Editing a nanobody against ribosomal protein eL22

The chemical problem at this site is that greasy and charged side chains sit close together. Covering a nonpolar group usually pays, while burying a charge without a partner usually costs, and a binder has to manage both across helices, loops and a bit of strand. The target is large ribosomal subunit protein eL22 from Sar, and the binder is a 124-residue nanobody. All the structures and binding effects below come from computation, and none has been measured.

Target sequence: MALFKKKGHGPQKKVNLKFSIDCGKVVEDKVLIMRDFEKYLRERIKVEGKKGNLGTAVNLSSSASAINLHSEIPFSKRYLKYFTKKYLKKVKIAEYLRVVATEKSKYELKYLKIHNDEEEEEA

Starting nanobody: QVQLQQSGGGLVQAGGSLRLSCAASGRPAKPVYMGWFRQAPGKEREFVGGIILAIDFLTYADSVRGRFTISRDDAKATVYLQMNSLKPEDTAVYYCATLALVTRDGEREVEYIWGQGTQVTVSS

The two are predicted to dock like this:
Amino acid sequence: MALFKKKGHGPQKKVNLKFSIDCGKVVEDKVLIMRDFEKYLRERIKVEGKKGNLGTAVNLSSSASAINLHSEIPFSKRYLKYFTKKYLKKVKIAEYLRVVATEKSKYELKYLKIHNDEEEEEA
Amino acid sequence: QVQLQQSGGGLVQAGGSLRLSCAASGRPAKPVYMGWFRQAPGKEREFVGGIILAIDFLTYADSVRGRFTISRDDAKATVYLQMNSLKPEDTAVYYCATLALVTRDGEREVEYIWGQGTQVTVSS
């Protein structure tokens, strides 16, 4: 008995992944500029090992308050977090913000608040 | 414990100019962001303009674009708001603000630190 699962007849390269980064409060406060953040991500995210070229399989866009990424190929949510943290360091606001996973496919930028019984994740 | 000290302001006739200053002191004395806000009587505080110092990126509210400009003097840890072509509707208390990491009883929290405010009055 062969393994039973949903089969494609060849490699299935198409997936439908959607990720977002909610920057609402930080953008409303004018501490982060959405256009600059989107440009950074577009220039830095590698697809098939190459920076600056998202191709047709990865689509990056922004609304007034959020970054949206749609991928038809495997794409790591953690990879998105990594570049978000690097951007915050580049613009010198990383000490003030956390990148928090709020849902399975979503991150949110929140102002830092650490209680005594928690340790801050270090970059 | 950064503190913001504002100066400038006052009474000016419509069409006139004023320059507001916001100087950071305490440790550390070099802010990474500086925003300007204003509050007219009976209204909510509104954003006027701001600068992300690390990338020299300026943003202005539409109501002041082209009339107000922000500049900086890093040696003095000071940011300025040059206000030109002033109108009576620009009358407000102007505040500068920055972000600071504050430690209080073992908790670390980001808070806005506000300057004391300065009155700008534009007569017709």

Numbering is sequential along each chain and follows no antibody scheme. Edits are always on the binder, and target residues are marked as such. The starting design, which has no reliably modelled binding mode, is the first running best.

1. Y to K at position 33. Compared with the running best, this mutant is predicted to bind worse. The edit replaces an aromatic ring in CDR1 with a flexible, positively charged chain. Neither version settles convincingly on the target, so there are no contacts to explain the difference. The start remains the running best.

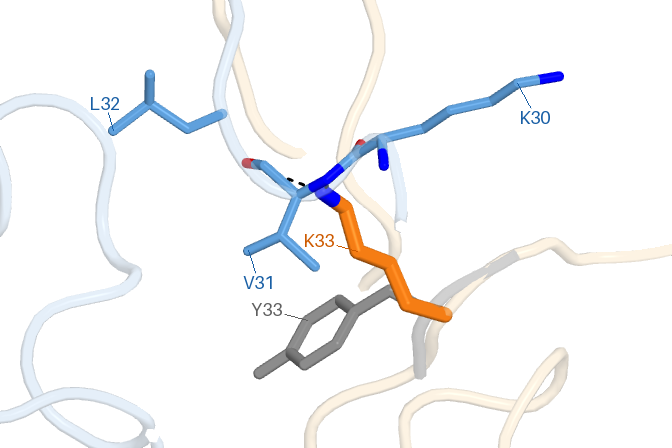
Y to K at position 33 near target K30, V31 and L32, with the old side chain gray, the new one orange and target residues blue. Each close-up shows one of several predicted models, with close polar atoms joined by dashes; the text follows the consensus of the predictions, so the two can differ.

2. V to L at position 32. This mutant's affinity is estimated to be far higher than that of the running best. A well-defined complex now appears, with L32 of CDR1 resting against target V31, I93 and Y96. Leucine is one carbon longer than valine and branches farther from the backbone, so it probably reaches into this hydrophobic cluster in a way valine cannot. The edit is carried forward.

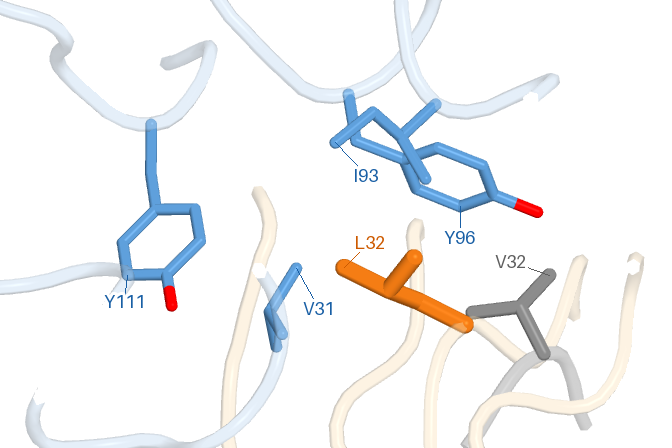
V to L at position 32 with target V31, I93, Y96 and Y111, the old binder superposed on the new pose.

3. V to A at position 110 gives a much worse predicted binder. In the running best, V110 of CDR3 lies against target Y96 and Y111, and its backbone hydrogen-bonds to the backbone of target L112. With alanine, the model no longer places the nanobody reliably. Alanine could still make that backbone bond, so the likely cost is the two missing methyl groups, perhaps along with valine's preference for an extended chain. V110 stays.

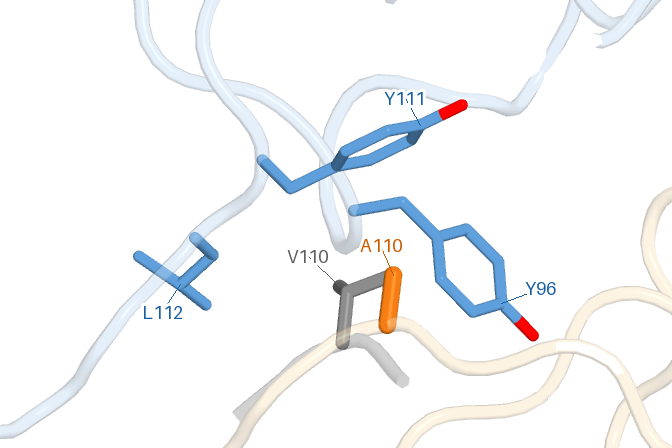
V to A at position 110 beside target Y96, Y111 and L112.

4. A to P at position 54, with E to R at position 107. This pair registers as a possible affinity gain in the prediction. In CDR2, P54 touches target K92 as alanine did, and the neighboring I55 now touches it too. In CDR3, R107 keeps contact with target H115 but lacks the hydrogen bond that glutamate made. A backbone hydrogen bond between binder K30 and target Y96 also goes. Proline may stiffen CDR2 in a useful shape, but the credit cannot be divided between the edits. Both enter the running best.

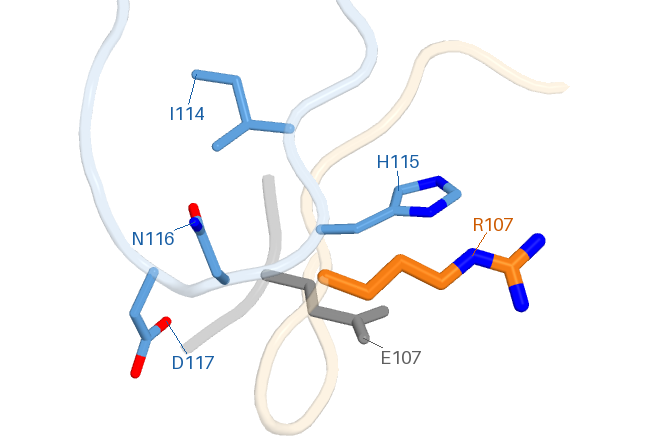
E to R at position 107 near target I114, H115, N116 and D117.

5. L to T at position 32, with F to Y at position 57. What these edits do to predicted binding is weaken it sharply. Beforehand, L32 meets target V31, I93 and Y96, and F57 of CDR2 meets target I33. Afterward there is no dependable complex. Each edit brings a hydroxyl to a greasy contact. Threonine is also shaped like the original valine, which makes position 32 a reasonable suspect, but the tyrosine may contribute. Neither is kept.

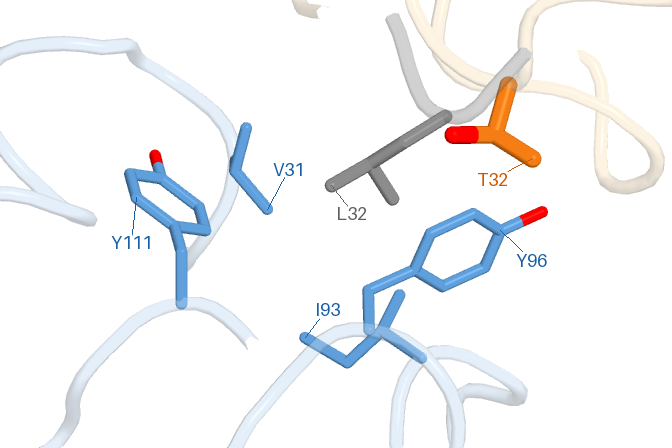
L to T at position 32 with target V31, I93, Y96 and Y111, the mutant superposed on the earlier pose.

6. E to S at position 109. Against the running best, computed binding comes out about equal. E109 in CDR3 lies along target K113, and serine keeps that contact while adding target I114, which binder R107 now reaches as well. Meanwhile binder I52 leaves target I33, and binder L101 leaves target L112. The gains and losses may cancel, and the negative charge seems dispensable despite the nearby lysine. The running best keeps E109.

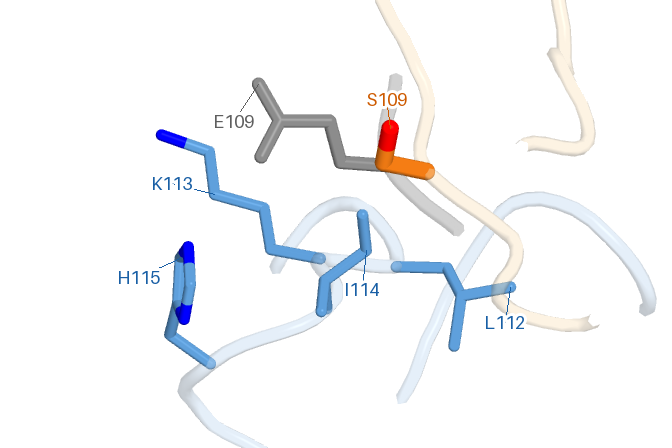
E to S at position 109 alongside target L112, K113, I114 and H115.

7. K to S at position 30, with Y to R at position 33. The estimated affinity falls far below that of the running best. Binder K30 normally forms a salt bridge with target E95 and leans on target Y96, while Y33 covers target K30 and V31. The mutant has no trustworthy docked structure. Serine cannot replace the salt bridge, and arginine brings positive charge toward a target lysine. Either could be responsible, and both are dropped.

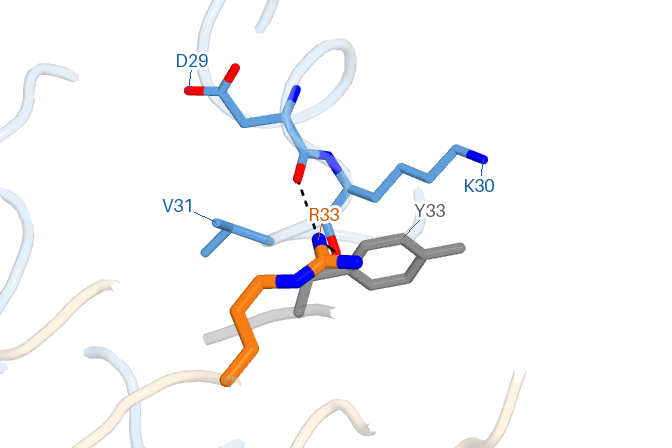
Y to R at position 33 near target D29, K30 and V31.

8. I to W at position 52 makes for a much poorer binder in the model. I52 of CDR2 sits against target V31 and I33, and with tryptophan the defined binding mode disappears. Both residues are hydrophobic, so size is the likely trouble: a rigid double ring probably cannot fit where isoleucine does. I52 stays.

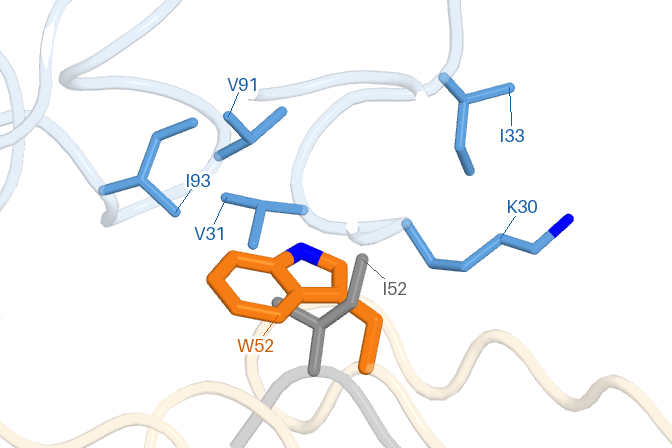
I to W at position 52 among target K30, V31, I33, V91 and I93.

9. Y to D at position 33. The prediction flags a possible large loss of affinity. The ring's contacts with target K30 and V31 are gone, and the model cannot settle on a complex. You might expect aspartate to pair with that lysine, but it is short, offers little surface to the valine, and may be repelled by target D29. The edit is discarded.

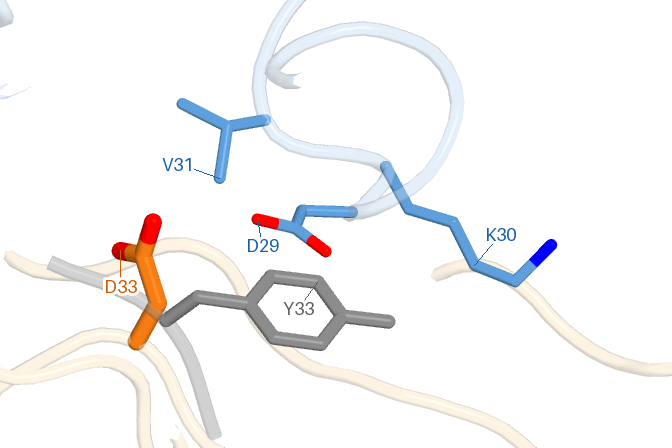
Y to D at position 33 with target D29, K30 and V31, the mutant superposed on the earlier pose.

10. P to S at position 54. The expected effect on binding is to weaken it. Serine still touches target K92 and adds a hydrogen bond to the backbone of target V91, and the backbone bond from binder K30 to target Y96 returns. However, binder I55 loses its contact with target K92. Extra hydrogen bonds need not help, since those groups could also bond to water, and proline's rigidity may be worth more here. P54 stays.

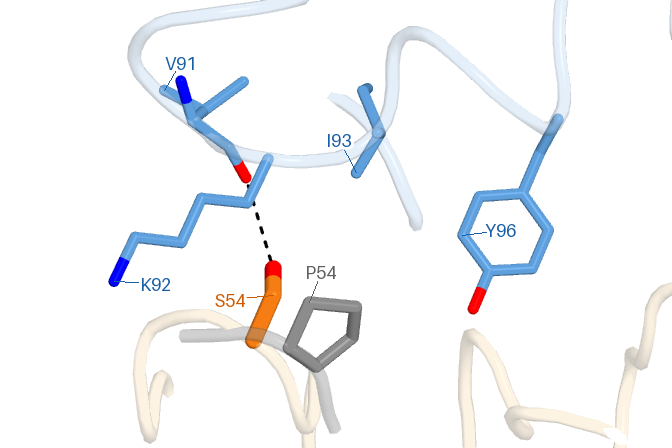
P to S at position 54 near target V91, K92, I93 and Y96.

11. Y to K at position 33, this time in the current running best. The comparison predicts worse binding. K33 makes a hydrogen bond to the backbone of target D29, but it gives up the ring's packing on target K30 and V31, and binder I52 slips off target I33. With both charges now faring poorly at this position, the simplest inference is that the site favors tyrosine's broad, uncharged face. Y33 stays.

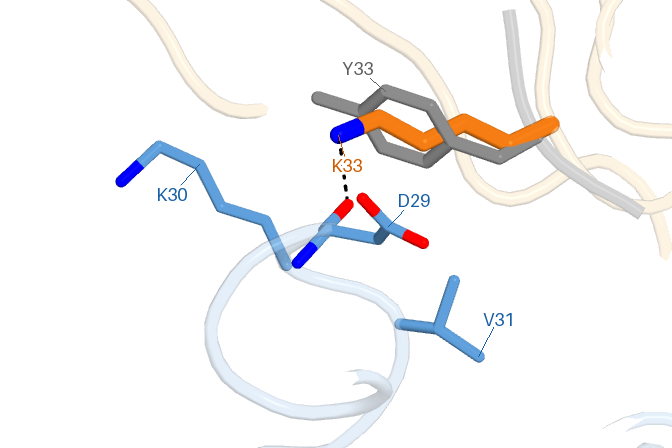
Y to K at position 33 beside target D29, K30 and V31.

12. I to N at position 55. Affinity is estimated to rise above that of the running best. I55 in CDR2 touches target V91 and K92. Asparagine gives up the lysine contact, stays against V91 and hydrogen-bonds to its backbone. Binder P54 also gains target Y96, while binder I52 loses target I33. Serine at 54 bonded to the same target residue without benefit, so the advantage here may come from adding the bond while keeping the proline. N55 joins the running best.

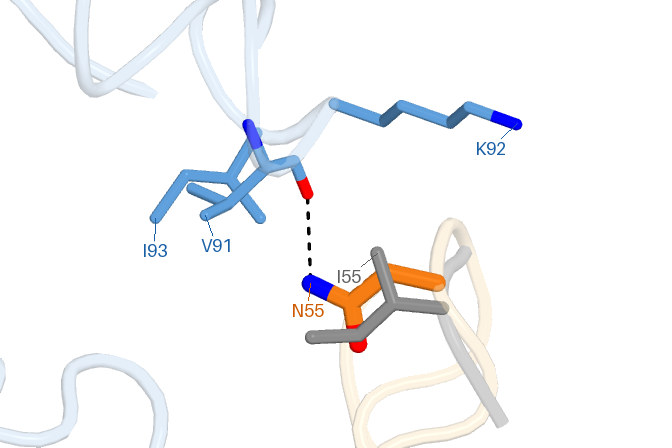
I to N at position 55 next to target V91, K92 and I93.

13. L to H at position 99, with V to T at position 110. The result is a far weaker predicted binder, docked in a different way. L99 of CDR3 had rested on target D29, whereas H99 hydrogen-bonds to it and touches target K25 and Y111. T110 meets target K25, abandoning valine's contacts with target Y96 and Y111 and the backbone bond to target L112. A hydroxyl may be unwelcome between those tyrosines, though the histidine could also drive the rearrangement. Neither edit is kept.

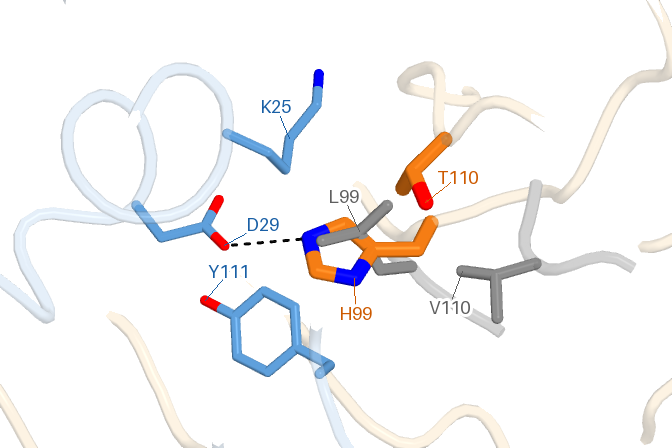
L to H at position 99 and V to T at position 110 with target K25, D29 and Y111, the old binder superposed on the new pose.

14. Y to H at position 33, with V to P at position 110. The model points to a possible steep drop in affinity. H33 retains target K30 but not V31. P110 retains target Y111 but loses Y96 and the bond to L112, which fits with proline having no backbone NH to donate. The nanobody shifts: its I52, P54 and F57 gain target I33, I93 and V91 respectively, while binder L32 leaves target I93, and binder P31 and L101 both lose target Y96. The two edits cannot be separated, and both are dropped.

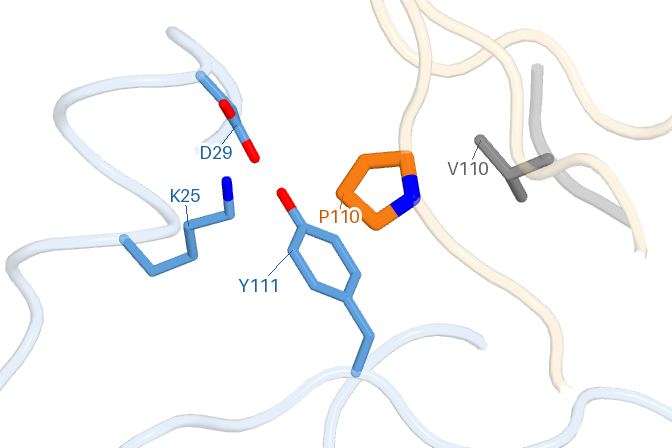
V to P at position 110 with target K25, D29 and Y111, the old binder superposed on the new pose.

15. T to M at position 59. What this edit does to computed binding is weaken it. T59 in CDR2 only grazes target I33, while methionine lies against both target K30 and I33. The added contact does not explain the loss, although pinning down a long, flexible side chain does carry a cost. T59 stays.

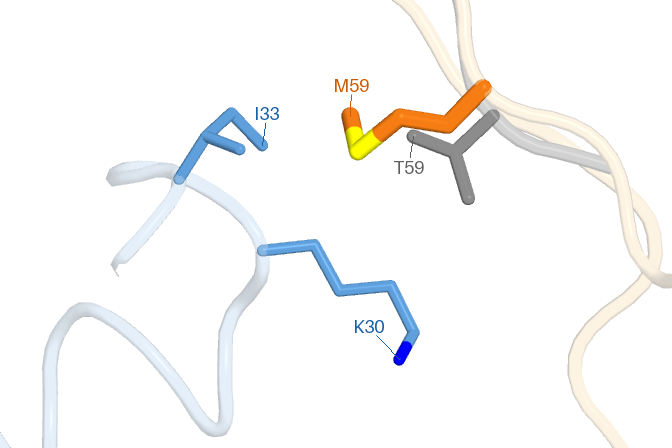
T to M at position 59 near target K30 and I33.

16. I to V at position 52. This mutant and the running best are predicted to bind about equally. In this background, I52 touches only target V31, and valine does the same. The position apparently tolerates losing a methyl group much better than it tolerated the bulk of tryptophan. The running best keeps I52.

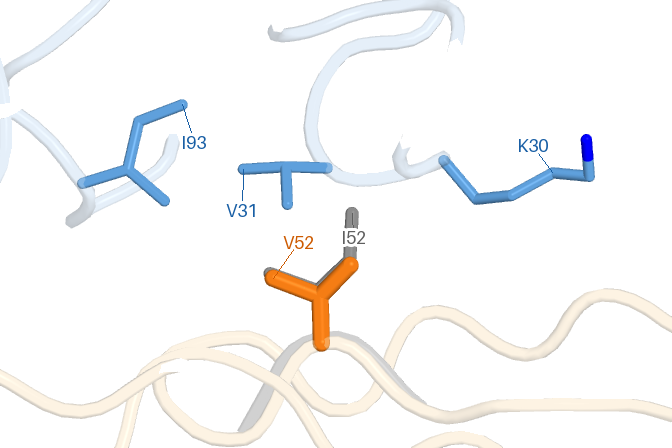
I to V at position 52 beside target K30, V31 and I93.

17. D to R at position 105. The estimated affinity is close to that of the running best. D105 of CDR3 just brushes target N116, and arginine finds no lasting partner, although binder G106 gains a backbone-to-backbone hydrogen bond with target N116. Indifference to a charge reversal suggests that this side chain mostly faces solvent. D105 stays.

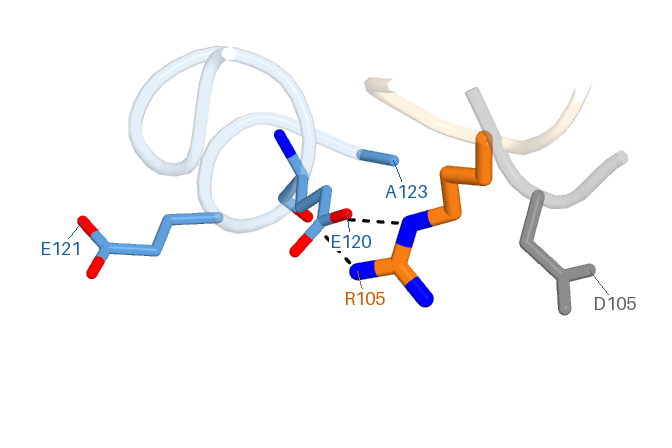
D to R at position 105 with target E120, E121 and A123.

The best design overall is mutant 12, which has a confidently modelled interface and is predicted to bind far better than the start. It carries V to L at position 32, A to P at position 54, I to N at position 55 and E to R at position 107.

Final nanobody: QVQLQQSGGGLVQAGGSLRLSCAASGRPAKPLYMGWFRQAPGKEREFVGGIILPNDFLTYADSVRGRFTISRDDAKATVYLQMNSLKPEDTAVYYCATLALVTRDGRREVEYIWGQGTQVTVSS

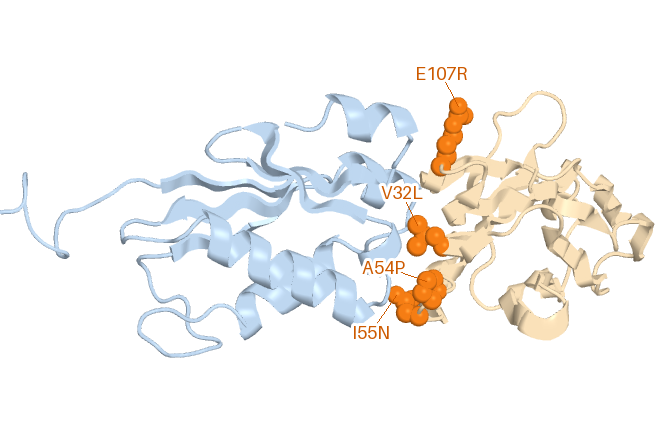
The whole final complex, with the target pale blue, the binder pale orange and side chains that differ from the start as orange spheres.

So what does this target want? The predictions favor well-fitted nonpolar side chains around target V31, I93, Y96 and Y111. The clearest single-edit evidence supports leucine at binder position 32, valine at 110 and tyrosine at 33. Position 52 suits a modest branched residue, either isoleucine or valine. In the rest of CDR2, the models prefer proline to serine at 54, and asparagine to isoleucine at 55, where it bonds to the backbone of target V91.

Polar contacts surround that core. Binder K30 pairs with target E95, the backbone of binder P31 bonds to target Y96, and binder Y112 hydrogen-bonds to target K25 and D29. The backbones of binder R108 and V110 pair with those of target I114 and L112. Further packing comes from binder F47 on target K30, F57 on target I33, L99 on target D29, and L101 on target Y96 and L112. Apart from 110, none of these positions is tested alone, so their individual worth is uncertain. Positions 105 and 109 look more forgiving.

The predictions argue against shortening 32 or 110, putting a charge at 33, forcing a large ring into 52, or extending 59 to methionine. Threonine at 32 and threonine or proline at 110 are also suspect, though seen only in double mutants. An added contact or hydrogen bond is not enough in itself, and the models mostly favor designs that leave the central packing intact.